The site on ribose-5-phosphate isomerase B posed a problem of mixed chemistry: exposed nonpolar side chains lay among acidic and basic ones on a largely helical surface, and covering such a surface risks stripping water from charges without giving them partners. All structures and binding outcomes described here were predicted by computation, and none was measured.

Target sequence: MKIAMACDHGGFHLKEHIKKYLEDKGIEVVDHGTYSEDSVDYPDYAAKLCEDITSGASGAQKGILICGTGIGISIAANKCKGIRAALCGDVFSAKMSREHNNANVLCMGERVLGVGLAEMITDAWLETEFAGGRHERRVNKIMDLEAK

Starting 80-residue minibinder: QLSPREIIEELIREEMEDYRAENEEIYEKYANKLFKDAEQFAKNIPPGQRRSYFRFMVRFYRDELIEDLEEEEEERRRRQ

In the starting model, binder helices 2 and 3 met the target's nonpolar Val91, Phe92, Met96 and Met120. Helix 2 also formed salt bridges to target Lys95 and Glu99, while helix 3 reached target Asp90, His100, Arg134, His135 and Arg138. A script chose the binder mutations, and each mutant was built on and compared with the best design so far, termed the reference.

Q40K+N44A was predicted to be highly advantageous. In binder helix 2, Gln40 had only grazed the target, whereas Lys40 formed a salt bridge with target Glu127. Ala44 kept the contact of Asn44 with target Met120 and added Val91, a nonpolar setting that plausibly suited a methyl group better than an amide. Binder Phe41 also gained contact with target Lys95 and Ala124, and binder Tyr53 settled against target Asp90. The contributions of the mutations could not be separated, and both were carried forward in the new reference.

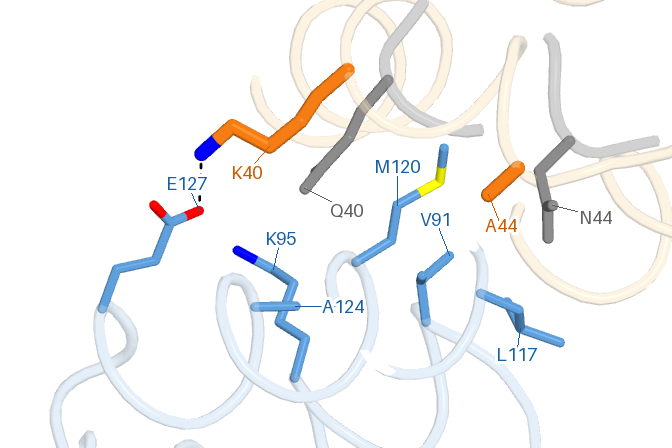
Q40K+N44A with target Val91, Met120 and Glu127, showing old side chains in gray, new ones in orange and target residues in blue. These views use one predicted model apiece and draw its polar contacts as dashes; the text goes by what most predictions agree on, which may be fewer bonds.

With E64A+D68V, predicted affinity fell sharply. In helix 3, Glu64 had rested against target His100 and made hydrogen bonds with Arg134 and His135, and both Glu64 and Asp68 had paired with the charge of Arg134. The mutant could not be placed reliably, but its small nonpolar side chains had no means of replacing those salt bridges.

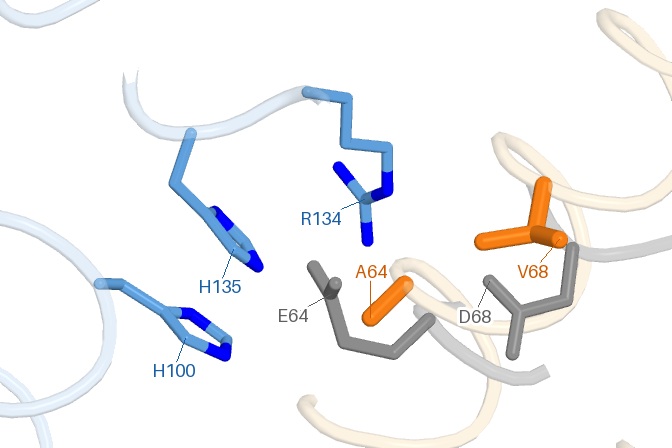
E64A+D68V with target His100, Arg134 and His135.

Y53R+D68Y was computed to be very unfavorable. Tyr53, in helix 3, had lain against target Asp90 and Phe92, hydrogen bonding to the former and to the backbone of the latter. Arginine might in principle pair with that aspartate, but no dependable binding geometry emerged. Loss of the ring at 53, of the salt bridge from Asp68 to target Arg134, or of both may have been responsible.

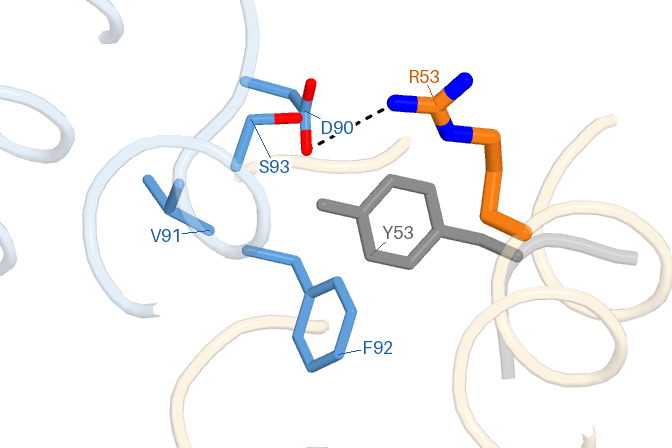
Y53R with target Asp90, Val91, Phe92 and Ser93.

Predicted binding was far weaker for E67Y+E71G. Both helix 3 glutamates had lain along target Arg134 and formed salt bridges with it, and Glu67 had also paired with Arg138. The position of the mutant was uncertain. Removing negative charge opposite these arginines was a likely cost, and glycine may additionally have loosened the helix.

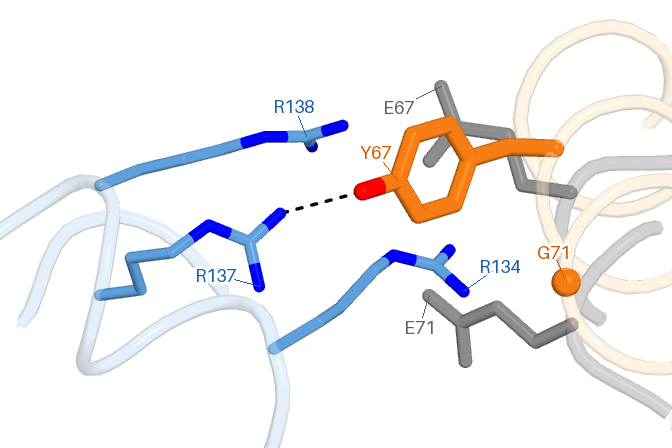
E67Y+E71G with target Arg134, Arg137 and Arg138.

The modelled interaction became much weaker with A44E+F60R. Glu44 still touched target Met120 but lost Val91, and Arg60 kept the contacts of Phe60 with target Phe92 and Met96 but lost His100. Binder Phe41 also parted from target Ala124. Each mutation set a charge against nonpolar surface, where the cost of shedding water probably went unrepaid.

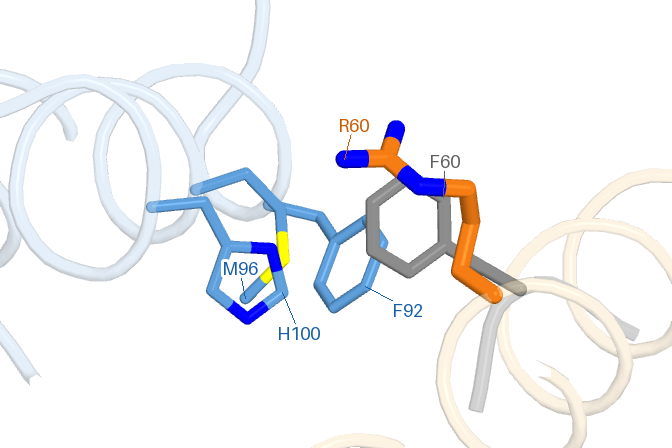
F60R with target Phe92, Met96 and His100.

K43R+E64W was predicted to be severely damaging. Lys43 of helix 2 had leaned on target Met120, and arginine preserved its charge. Tryptophan was the more drastic change, putting a bulky ring where a carboxylate had engaged target His100, Arg134 and His135. It seemed the likelier cause, although the complex was too uncertain to show new contacts.

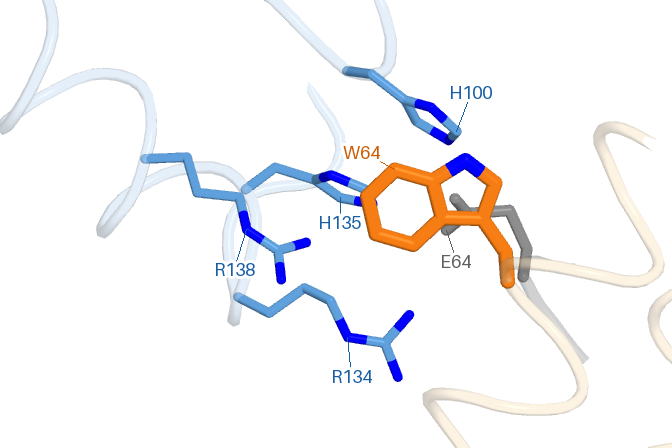
E64W with target His100, Arg134, His135 and Arg138.

F41L+E67D caused a large fall in predicted affinity. The shorter Asp67 retained the salt bridges to target Arg134 and Arg138. Leu41, however, reached only target Val91 and Phe92, whereas the phenyl ring had extended to Lys95 and Ala124, and binder Tyr61 lost contact with target Met96. The contacts thus suggested poorer packing more than a defect in charge pairing.

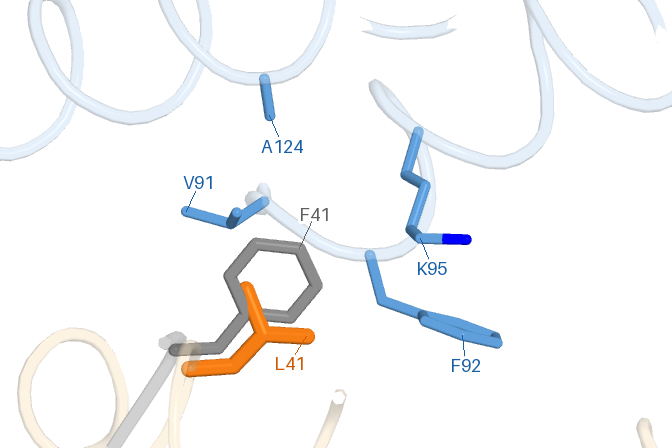
F41L with target Val91, Phe92, Lys95 and Ala124.

For Y53W+D68N, predicted binding was much weaker. Trp53 stayed against target Asp90 but lacked the hydrogen bonds of tyrosine and its contact with Phe92, so a larger ring did not reproduce what the phenol had offered. Neutral Asn68 only brushed target Arg134, with which aspartate had formed a salt bridge. Binder Phe41 also lost its contact with target Ala124.

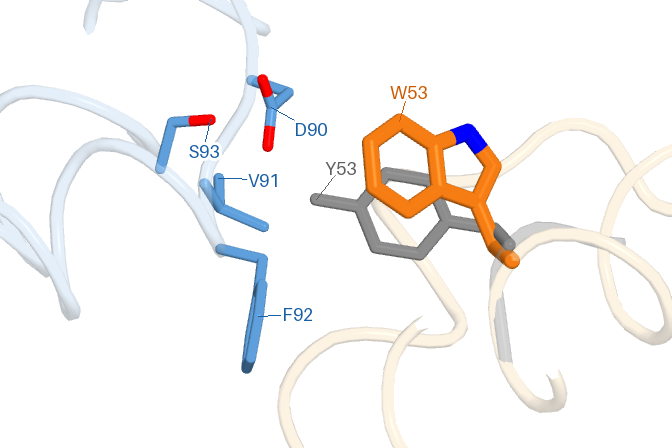
Y53W with target Asp90, Val91, Phe92 and Ser93.

D37Q+F41L was computed to be strongly unfavorable. In helix 2, Gln37 remained against target Lys95 and added Phe92, but could not keep the salt bridge that Asp37 had made to the lysine. Leu41 again fell short of target Lys95 and Ala124. Binder Ala44 came away from target Val91 and Met120, and Tyr53 sat less closely against target Asp90, suggesting that the disturbance spread beyond the mutated positions.

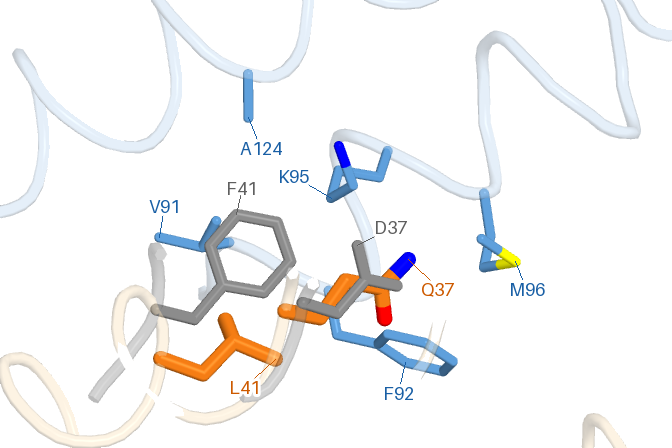
D37Q+F41L with target Val91, Phe92, Lys95, Met96 and Ala124.

With F56L+D68Q, the modelled interaction weakened greatly. Phe56 of helix 3 had met the ring of target Phe92, while Leu56 made no persistent contact. Gln68 scarcely reached target Arg134 and, like asparagine before it, offered no charge to pair with. A nonpolar contact and a salt bridge were therefore lost together, and either could have mattered.

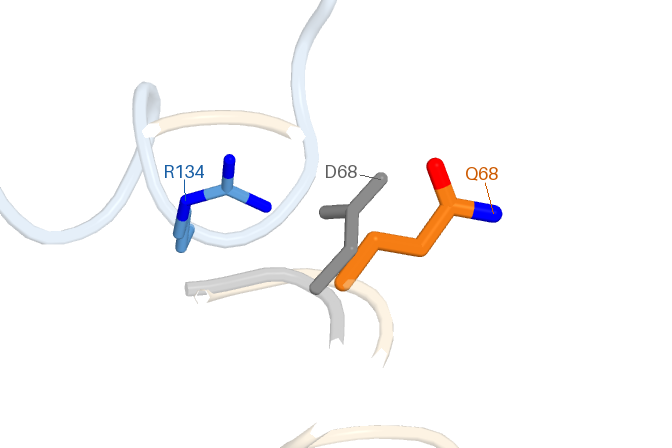
D68Q with target Arg134.

A44K+Y53D was predicted to be very damaging. Lysine brought a long, charged chain to the spot where alanine had fitted against target Val91 and Met120. Aspartate removed the ring and hydroxyl of Tyr53 and would have faced the like charge of target Asp90. Crowding and repulsion were both plausible, but the mutant had no trustworthy placement in which to check them.

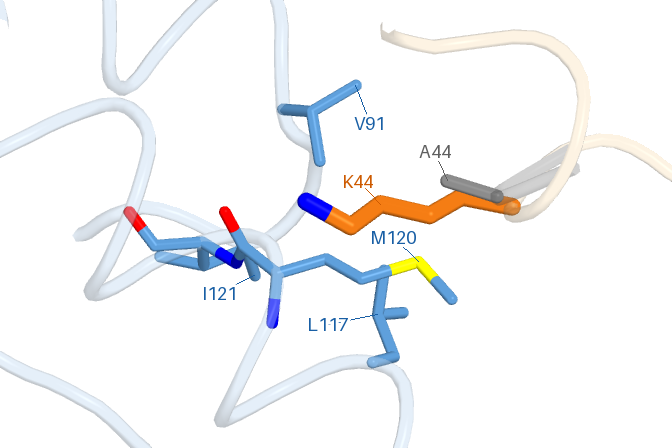
A44K, laid onto the pose of the earlier design, with target Val91, Leu117, Met120 and Ile121.

Predicted affinity dropped steeply with M57W+E64H. Met57 of helix 3 had lain against target Phe92, where a rigid indole may have been harder to accommodate than a flexible chain. Histidine, being mostly neutral, was unlikely to replace the salt bridge from Glu64 to target Arg134. How this mutant would sit on the target remained unresolved.

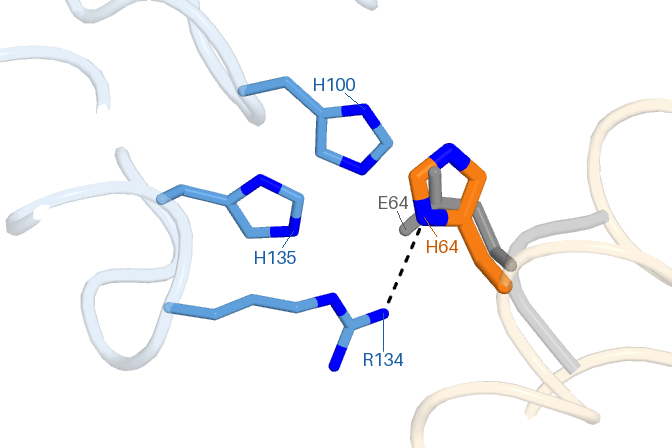
E64H with target His100, Arg134 and His135.

F41V+E64Q was computed to be unfavorable, though less severely than the preceding mutant. Gln64 kept contact with target His100 and hydrogen bonds to Arg134, but lost the salt bridge and the bond to His135. Val41 touched only target Val91 and Phe92, and packing was also lost at binder Ala44 and Tyr53. Glutamine's similarity in shape to glutamate may have limited the damage.

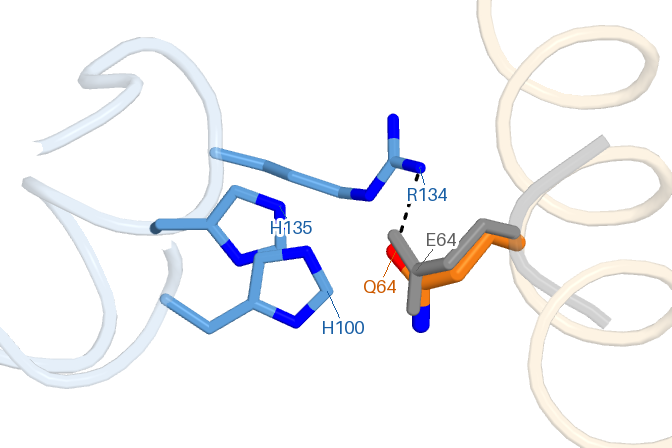
E64Q with target His100, Arg134 and His135.

Predicted binding was stronger with E24P+F60V. Position 24, in helix 2, made no lasting target contact as either glutamate or proline. Val60 touched target Phe92 but gave up the contacts of Phe60 with Met96 and His100. These contacts did not explain the gain, although they indicated that a smaller nonpolar residue could serve at 60. This mutant became the reference.

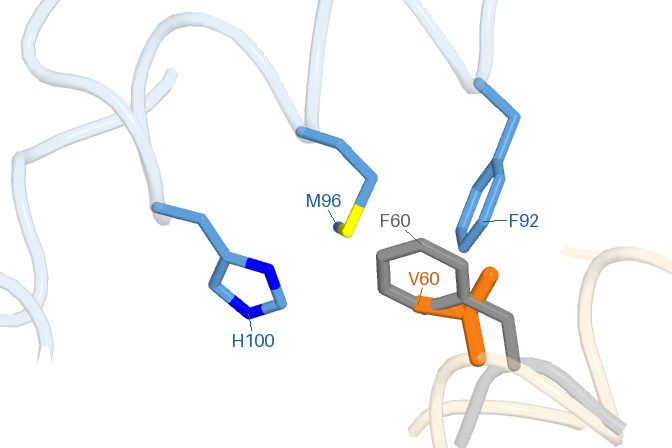
F60V with target Phe92, Met96 and His100.

K33R+F56M was predicted to be tolerated, with essentially no change. Arg33 in helix 2 preserved the salt bridge of lysine to target Glu99, and Met56 preserved the contact with target Phe92. Methionine, longer and more flexible than the leucine tried earlier, may have been better able to reach that ring. Neither mutation was carried forward.

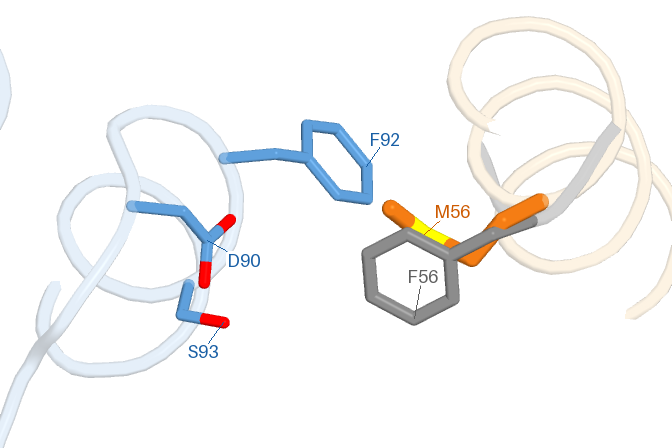
F56M with target Asp90, Phe92 and Ser93.

F41W+M57A made the modelled interaction far weaker. Ala57 still touched target Phe92, and Trp41 kept target Val91, Phe92 and Lys95 but lost Ala124. Binder Ala44 left target Val91 and Met120, while Asp37 lost its packing against target Lys95 and approached the like charge of Glu127. New contacts from binder Lys43 to target Met120 and from Tyr61 to target Glu99 did not compensate. The larger ring may have displaced helix 2.

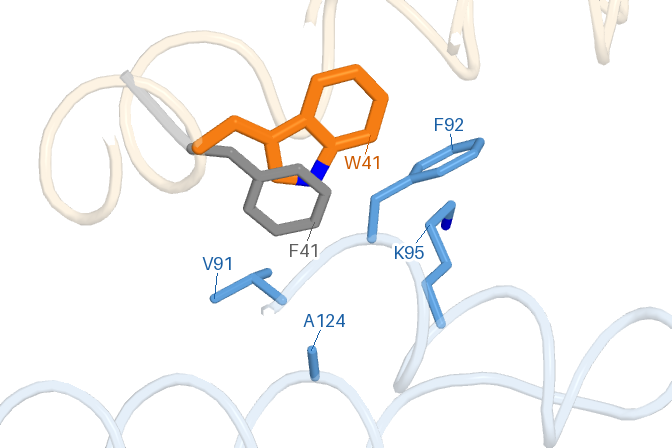
F41W with target Val91, Phe92, Lys95 and Ala124.

With K43P+I45V, predicted affinity rose. In the reference, neither Lys43 in helix 2 nor Ile45 in the following loop had contacted the target consistently. Pro43 only skimmed target Met120, and Val45 remained out of contact, but binder Tyr53 gained packing against target Val91. An adjustment near the end of the helix may therefore have acted indirectly. Both mutations passed into the reference.

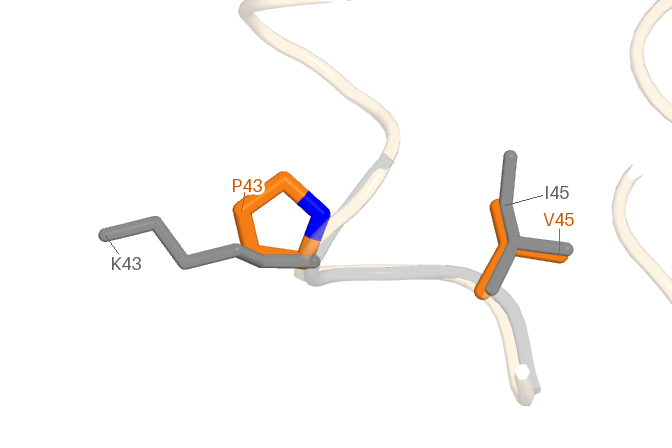
K43P+I45V, with no target residue close enough to be drawn.

Y53F+E67L was predicted to be highly damaging. Phe53 kept the ring contacts with target Asp90, Val91 and Phe92 but, lacking the hydroxyl, lost the hydrogen bonds to Asp90 and the neighboring backbone. Leu67 still lay along target Arg134 but had no salt bridge to it or to Arg138. Binder Glu64 lost its backbone hydrogen bond with that same Arg134, and Glu71 its packing there. Nonpolar contact alone apparently could not stand in for the combined polar interactions.

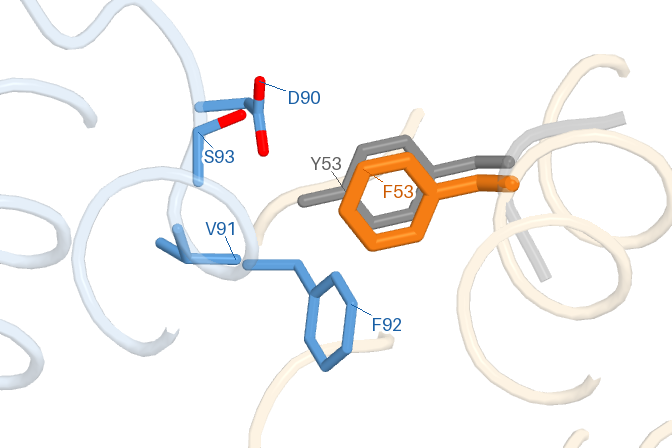
Y53F with target Asp90, Val91, Phe92 and Ser93.

The best design overall carried E24P+Q40K+K43P+N44A+I45V+F60V. Its predicted binding was far stronger than that of the starting design, and its interface was modelled with confidence, with Val60 now reaching target Met96 as well as Phe92.

Final sequence: QLSPREIIEELIREEMEDYRAENPEIYEKYANKLFKDAEKFAPAVPPGQRRSYFRFMVRVYRDELIEDLEEEEEERRRRQ

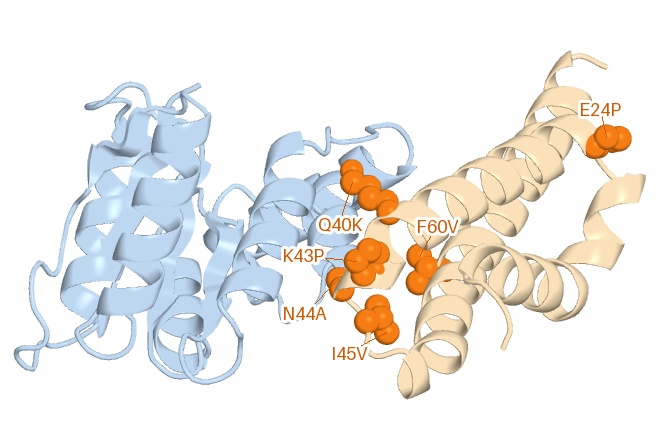
The whole final complex, with the target in pale blue, the binder in pale orange and side chains that differ from the start as orange spheres.

The predictions favored a fitted nonpolar center bordered by complementary charges, although pairing of the mutations left each positional preference an inference. At binder position 41, phenylalanine spanned target Val91, Phe92, Lys95 and Ala124 more fully than leucine, valine or tryptophan. Alanine suited position 44, opposite target Val91 and Met120. Target Phe92 was surrounded by phenylalanine or methionine at binder position 56, together with Met57, Val60 and Tyr61, and position 53 appeared to need both the ring and the hydroxyl of tyrosine beside target Asp90.

Around this center, the favored binder set basic residues at 33 and 40 against target Glu99 and Glu127, Asp37 against target Lys95, and acids at 64, 67, 68 and 71 against the region of target Arg134 and Arg138. The predictions argued against neutralizing those acids, introducing charge at 44 or 60, resizing Phe41 or replacing Tyr53.